Mutating a minibinder against TsaB

The target is the tRNA threonylcarbamoyladenosine biosynthesis protein TsaB from Gammaproteobacteria.

Target sequence: MKLLAIETSEIACSAALWMNGEVSERFDLVPRRHSELLLPMIDEVLADTGVVKSQLDAIAFSRGPGSFTGVRIATGVAQGLGFALDCPLVPVSTLAGLAQGCYRRLQSARVAVALDARMQEVYWGAYRSDDNGVMRLSGEERCCAPAEVNLDESDWSACGSGWEAYSTDLKKACDGQLGQYDEEPHCHAKDIAMLAATLLREDGGVPAEQAMPVYLRNQVAHVKA

Starting binder: LEELRRELIALLSKLNPKHRRHLINFKNPLAADPGGMTEEEVLRLMIAHAEFAVETVREKRGQ

Structure prediction before any mutation:
């Protein structure tokens, strides 16, 4: 199985190819330049692995939450590939990708993800590893004030840009419950690919036209054409 | 901008109607994002995306 994953929900831009348990990634920090770099980056990842686009079995992407423009770029490129290849898409939560990265780096069984949503809010999700090391959402993803987050149990690793941006309020709200802090604030397409390979086997993905972004805070009004 | 729109229309004509409709709908939310992409940037992204899609379809057909 050959699965392409793309991640542009924040300031990072990455693409990864998952092939039979191995992952190849290209990653860059490219504020406001996702549109220029994503498509060439996909070509580079495919070239690195000797895979052509027609061999892809599925396209995964970070479906949000994240920046409005970044999430739309990932969604649109993934949908376009799905239409062209007639293959399923695997939408993956940005928060799940962050948690999976934290598991990969720190082997954390419990990850509290806080992504900076600006305006004194975070995108929040609590994740627990299953028996296969796949991070699963516990409860719901939320967009809320940092002071309003909560966790059950203790020894939660902290992951995501929200922990730096709102550290005082988040640490106070989770007092006595935190373990390690993951120094990597960015979601990576390699972690999206890992999750997507599992989700594809479990659920089969979705048709390109049904793969929608998720905006936990209401987006700005519709674009009038 | 009109030259970019004409280029995009030509590329979209090479795609099936469902794929073409998807790409057209992709533009609308991006253009509304304050502090996001300009209309020219959106059109250039759509052109690059359409070219990528045309190449992908040709590659799948063995061309």
């Amino acid at each position: 199985m050959k699965l392409l994953a793309i991640e542009t929900s924040e300031i990072a831009c990455s693409a990864a190819l998952w092939m039979n348990g191995e992952v190849s990634e290209r990653f860059d920090l490219v504020p406001r330049r996702h549109s220029e770099l994503l498509l060439p980056m996909i070509d580079e990842v495919l070239a690195d692995t000797g895979v052509v686009k027609s061999q892809l079995d599925a396209i995964a992407f970070s479906r949000g939450p994240g920046s409005f423009t970044g999430v739309r770029i990932a969604t649109g490129v993934a949908q376009g590939l799905g239409f062209a290849l007639d293959c399923p898409l695997v939408p993956v939560s940005t928060l799940a990708g962050l948690a999976q990265g934290c598991y990969r780096r720190l082997q954390s069984a419990r990850v509290a993800v806080a992504l900076d949503a600006r305006m004194q809010e975070v995108y929040w999700g609590a994740y627990r590893s299953d028996d296969n090391g796949v991070m699963r959402l516990s409860g719901e993803e939320r967009c809320c004030a940092p002071a309003e987050v909560n966790l059950d149990e203790s020894d939660w690793s902290a992951c995501g840009s929200g922990w730096e941006a709102y550290s005082t309020d988040l640490k106070k709200a989770c007092d006595g419950q935190l373990g390690q802090y993951d120094e990597e604030p960015h979601c990576h397409a390699k972690d999206i690919a890992m999750l997507a390979a599992t989700l594809l086997r479990e659920d089969g993905g979705v048709p390109a036209e049904q793969a929608m972004p998720v905006y936990l805070r209401n987006q700005v009004a519709h674009v009038k054409a | 901008l009109e030259e970019l729109r004409r280029e995009l229309i030509a590329l979209l004509s090479k795609l099936n109607p469902k794929h073409r409709r998807h790409l057209i709908n992709f533009k609308n939310p991006l253009a509304a994002d304050p502090g996001g992409m300009t209309e020219e940037e959106v059109l250039r992204l759509m052109i690059a995306h359409a070219e990528f899609a045309v190449e992908t379809v040709r590659e799948k057909r063995g061309q």

All structures and binding effects here are computed rather than measured, so they may be mistaken.

When P29E + K60F is introduced into the starting binder, predicted binding holds steady. In helix 2, glutamate rests against target R72 as proline does. In helix 3, F60 keeps target L85 and reaches S54, but gives up lysine's hydrogen bond to the L85 backbone. Gains and losses may cancel, and the start remains the parent.

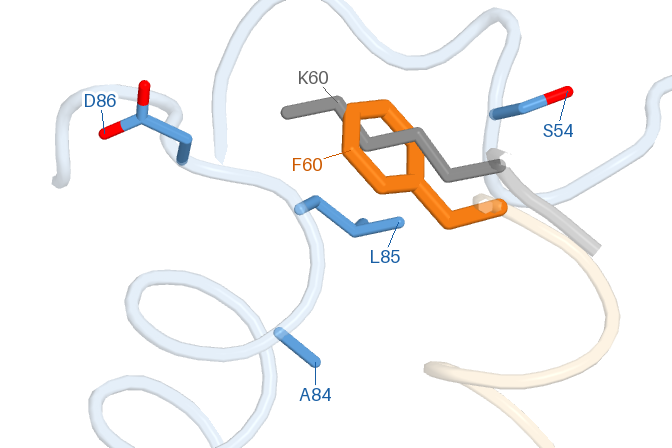
K60F near target S54, L85 and D86, with the old side chain gray, the new one orange and target residues blue. Each close-up shows one of several predicted models, with close polar atoms joined by dashes; only those that persist from model to model count as bonds in the text.

With F52R, the binder is predicted to grip far worse. F52, in helix 3, sits among target L39, I42, D43, K53 and L81, whereas the arginine variant cannot be placed reliably. A charge probably fits poorly in this largely greasy pocket, even with D43 nearby. F52 stays.

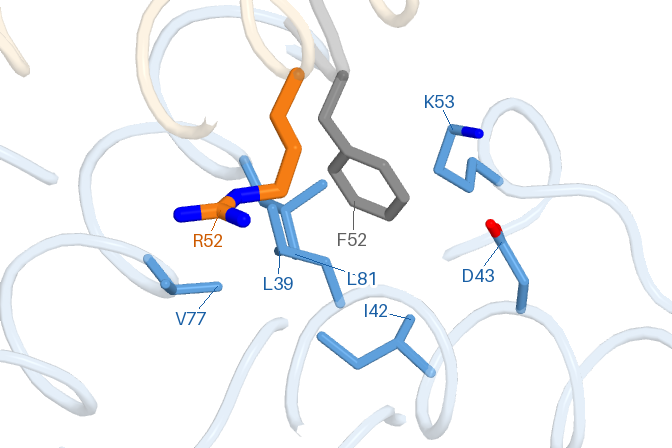
F52R laid onto the parent's pose, among target L39, I42, D43 and L81.

If V57M is applied, binding is expected to go down. The helix 3 valine lies against target A84, and methionine leaves the binding mode uncertain. A longer side chain may not fit there, so the parent keeps valine.

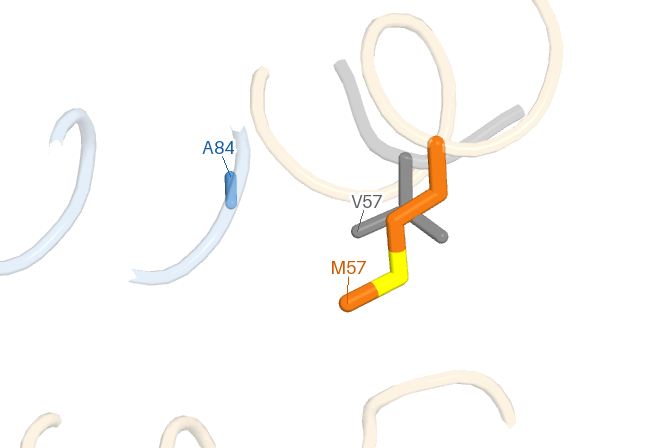
V57M beside target A84.

When P29Q goes into the parent, predicted binding improves greatly. Glutamine only grazes target R72, which proline contacts directly. Binder F26 gains target V77 and binder K60 gains S54, while binder D33 loses its hydrogen bond to target T69 and binder V57 leaves A84. These exchanges hardly explain so large a gain. Removing a proline may relax helix 2, but the step containing P29E removes it too, without net benefit. This variant becomes the parent.

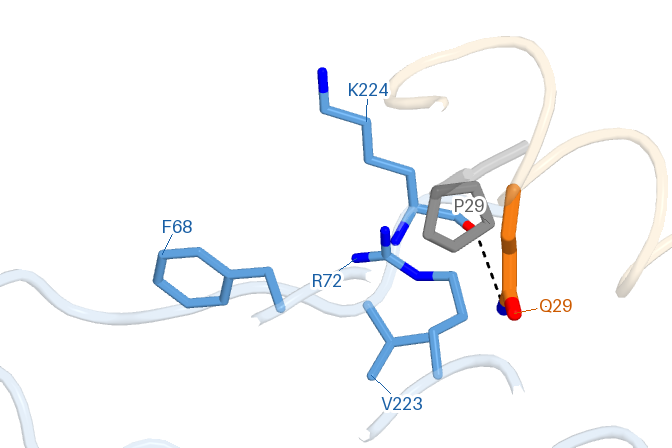
P29Q with target F68, R72, V223 and K224.

With A48F, the modelled grip is much weaker. Alanine in helix 3 just brushes target L39, while the ring reaches L39, I42 and L81, which binder F52 already uses. The binder shifts, its K18 losing target F83 and E209 and its H19 losing a hydrogen bond to G80. Crowding likely levers it out of position, and the mutation is dropped.

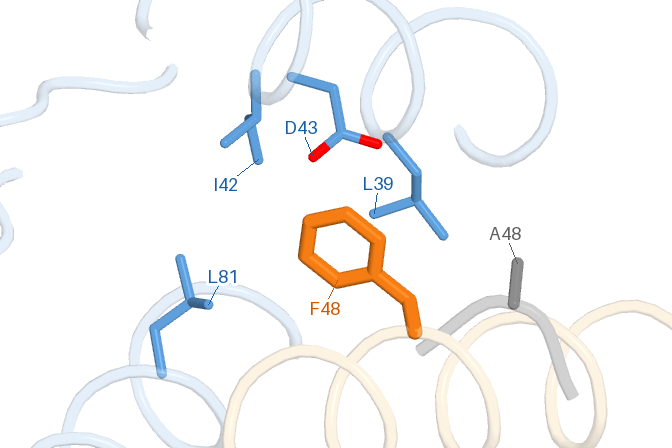
A48F facing target L39, I42 and L81.

If H49R is applied, predicted binding falls sharply. This helix 3 histidine lies on target L39, V77 and G80, and arginine yields no dependable complex. That uncharged surface seems ill suited to a long, charged side chain. H49 stays.

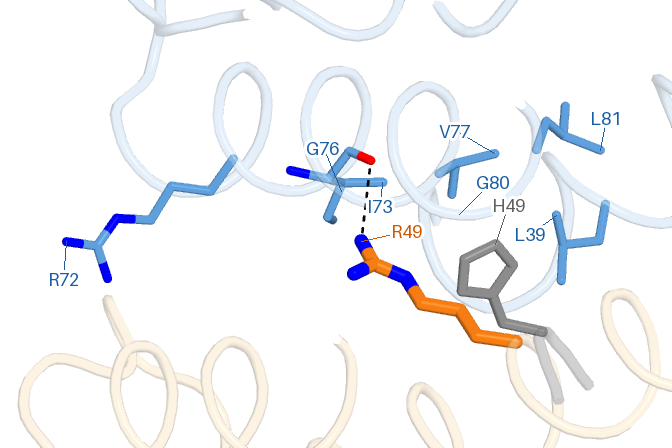
H49R near target L39, V77 and G80.

When E59N is introduced, computed binding declines. Near the end of helix 3, glutamate forms a salt bridge with target K53 and hydrogen bonds to the K53 and S54 backbone. The shorter, neutral asparagine only skims S54, which plausibly explains the loss. Binder E41 also ends up near the like-charged target E36. The parent is unchanged.

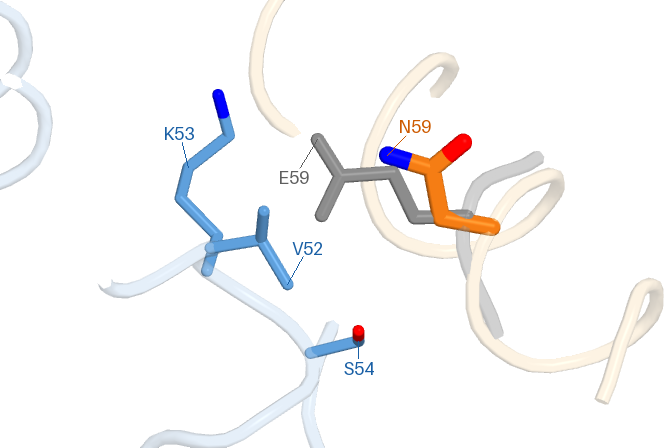
E59N beside target V52, K53 and S54.

With F26V + L30F, both in helix 2, the binder is predicted to hold less well. F26 spans target R72, I73, G76 and V77, but valine scarcely reaches G76. F30 meets R72 just as leucine does. Losing the ring at 26 is the likelier cause, though this step cannot separate the two. Neither is kept.

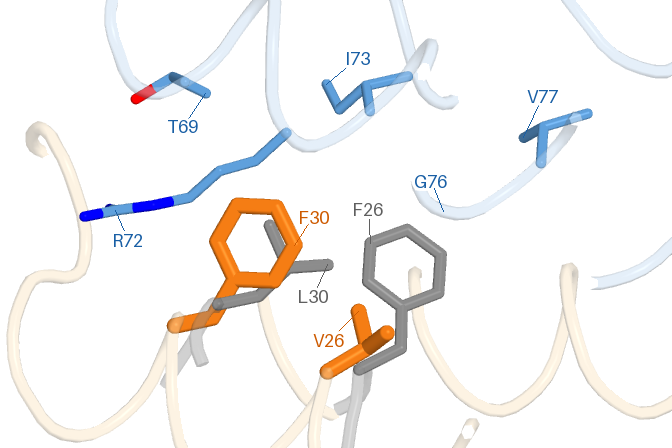
F26V + L30F along target R72, I73, G76 and V77.

If A53V is applied, binding is expected to go up. Alanine in helix 3 makes only glancing contact with target A84, whereas valine settles onto G80, probably filling the hollow that a glycine leaves on a helix. Binder H19 trades its backbone partner from target G80 to F83, binder H49 gains a hydrogen bond to the target G76 backbone, and binder K18 loses its salt bridge to E209. This is the new parent.

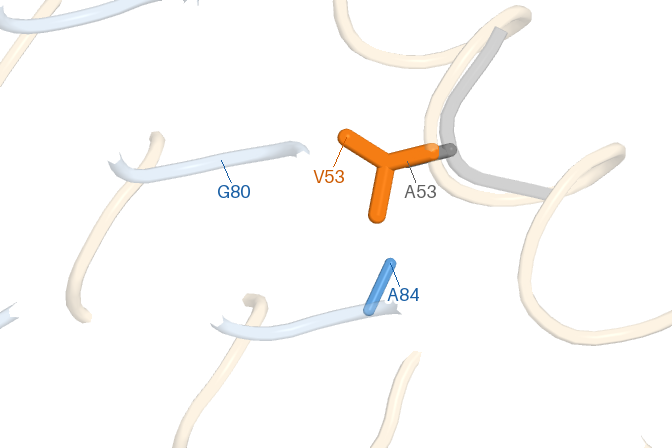
A53V opposite target G80 and A84.

When L30R enters this parent, predicted binding drops steeply. The helix 2 leucine leans on target R72, and the variant has no trustworthy placement. Repulsion between the two arginines is a reasonable guess. L30 is retained.

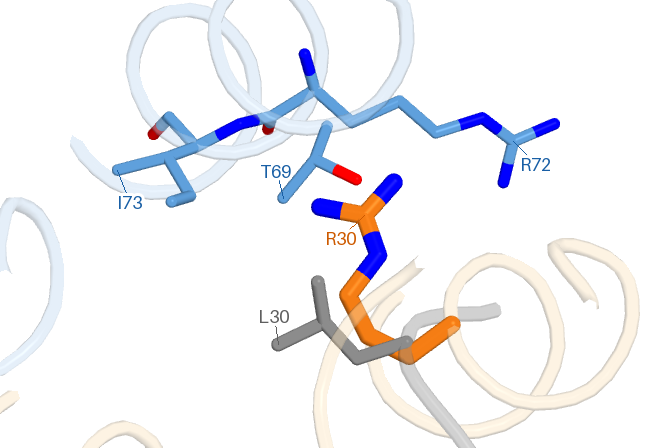
L30R near target T69, R72 and I73.

With K60R, the modelled grip is about the same. The hydrogen bond from this helix 3 position moves from the backbone of target L85 to that of A84, and arginine touches D86 as well as L85. It looks like an even trade between long, positive side chains, and the parent keeps lysine.

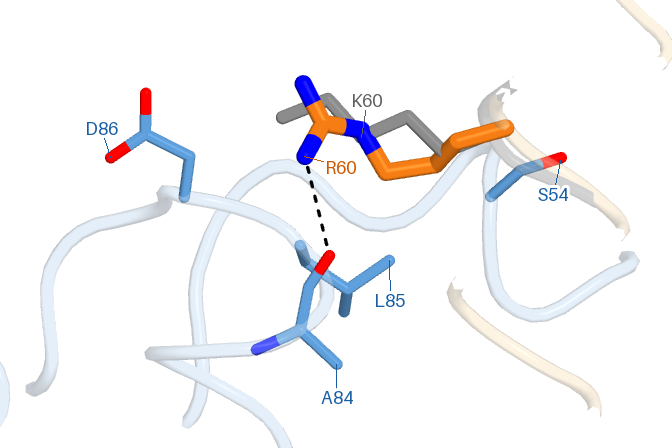
K60R beside target A84, L85 and D86.

If H22Q is applied, predicted binding stays flat. Histidine in helix 2 hydrogen bonds to the backbone of target G76 and G80. Glutamine keeps the G76 bond and the contacts with Q79 and F83, apparently enough to do a similar job. It is not carried forward.

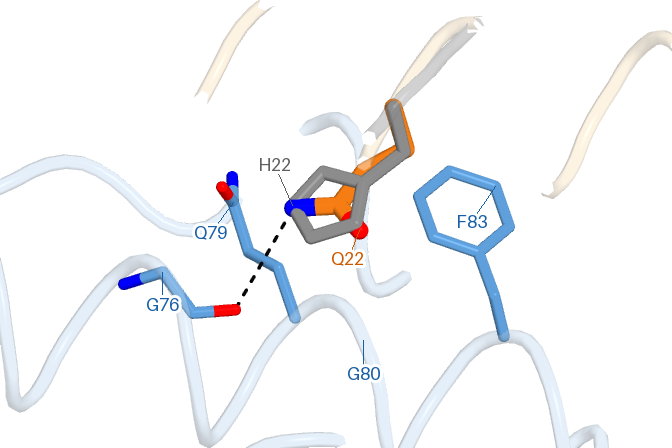
H22Q among target G76, Q79, G80 and F83.

When H19I + L45F is introduced, computed binding improves. In helix 2, isoleucine stays against target F83 but lacks histidine's hydrogen bond to its backbone. In helix 3, F45 keeps target S35 and exchanges I73 for L39. Binder H49 loses its G76 hydrogen bond and its G80 contact. Better hydrophobic packing may outweigh these losses, though neither mutation can be credited alone. Both join the parent.

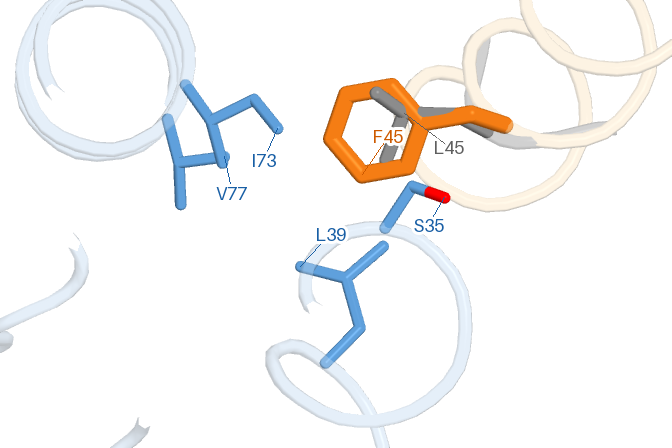
L45F near target S35, L39 and I73.

With Q63T, the binder is predicted to grip about as well as before. Its terminal glutamine lies against target S54, which threonine hardly reaches. A contact from this loop probably contributes little, and Q63 stays.

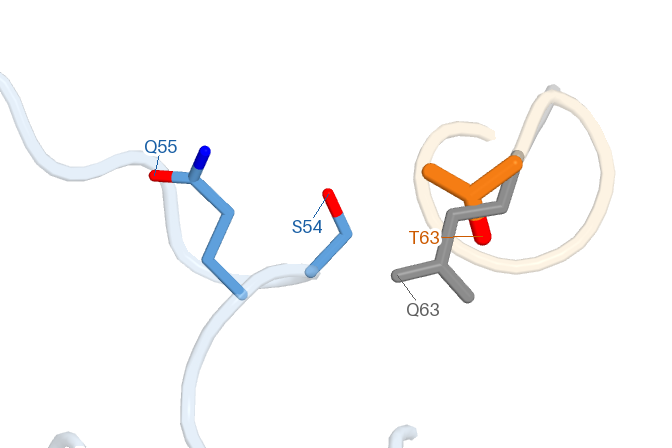
Q63T beside target S54 and Q55.

If F26N + F52W is applied, binding is expected to go down. Asparagine gives up the ring's hold on target I73, G76 and V77, merely brushing R72 and G76. Tryptophan keeps the F52 pocket contacts and adds target V77 and a hydrogen bond to D43. The loss at 26 may outweigh those additions, or tryptophan may itself be too bulky. The pair is discarded.

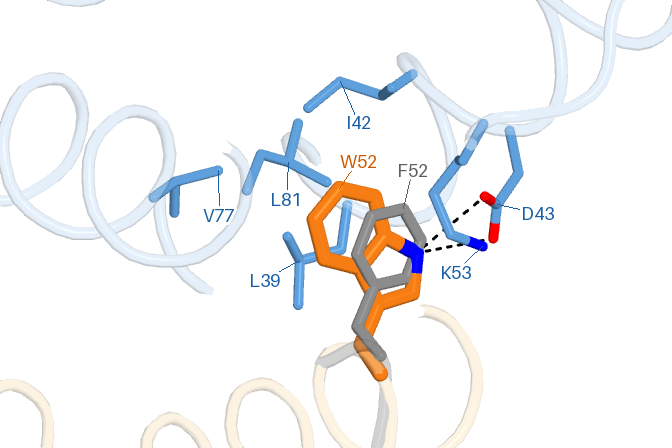
F52W among target L39, I42, D43, V77 and L81.

When F52W + V53A is introduced, predicted binding declines. Tryptophan again occupies the pocket and hydrogen bonds to target D43, while alanine leaves G80 and only grazes A84. Undoing the earlier gain at 53 could account for the decline, so tryptophan's own effect remains unknown. The parent stands.

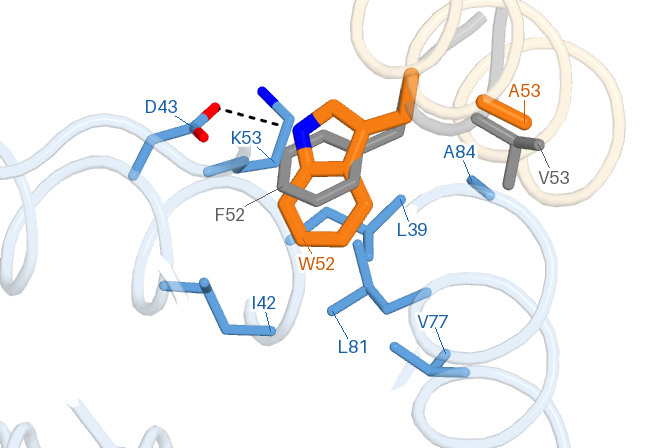
F52W + V53A with target L39, D43, L81 and A84.

The best design carries H19I + P29Q + L45F + A53V and is predicted to bind far better than the start.

Final sequence: LEELRRELIALLSKLNPKIRRHLINFKNQLAADPGGMTEEEVLRFMIAHAEFVVETVREKRGQ

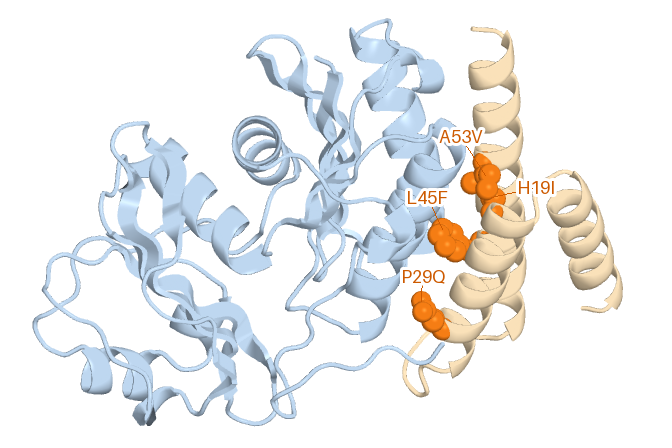
The final complex, with the target pale blue, the binder pale orange and side chains that differ from the start as orange spheres.

For this target, the predictions favor a hydrophobic center with side chains sized to fit. On the binder, that means phenylalanine at 52 for the pocket around target L39, I42 and L81, valine at 53 over G80, and probably a ring at 26 across I73, G76 and V77. Isoleucine at 19 and phenylalanine at 45 are favored as a pair, and glutamine at 29 strongly, for unclear reasons. At the edge, glutamate at 59 suits target K53 and the neighboring backbone, while binder positions 22, 60 and 63 tolerate the similar polar residues tried.

The predictions argue against arginine at binder positions 30, 49 or 52, where it faces a like charge or a mostly nonpolar surface. They also disfavor extra bulk at 48 or 57, and a short, neutral side chain at 59.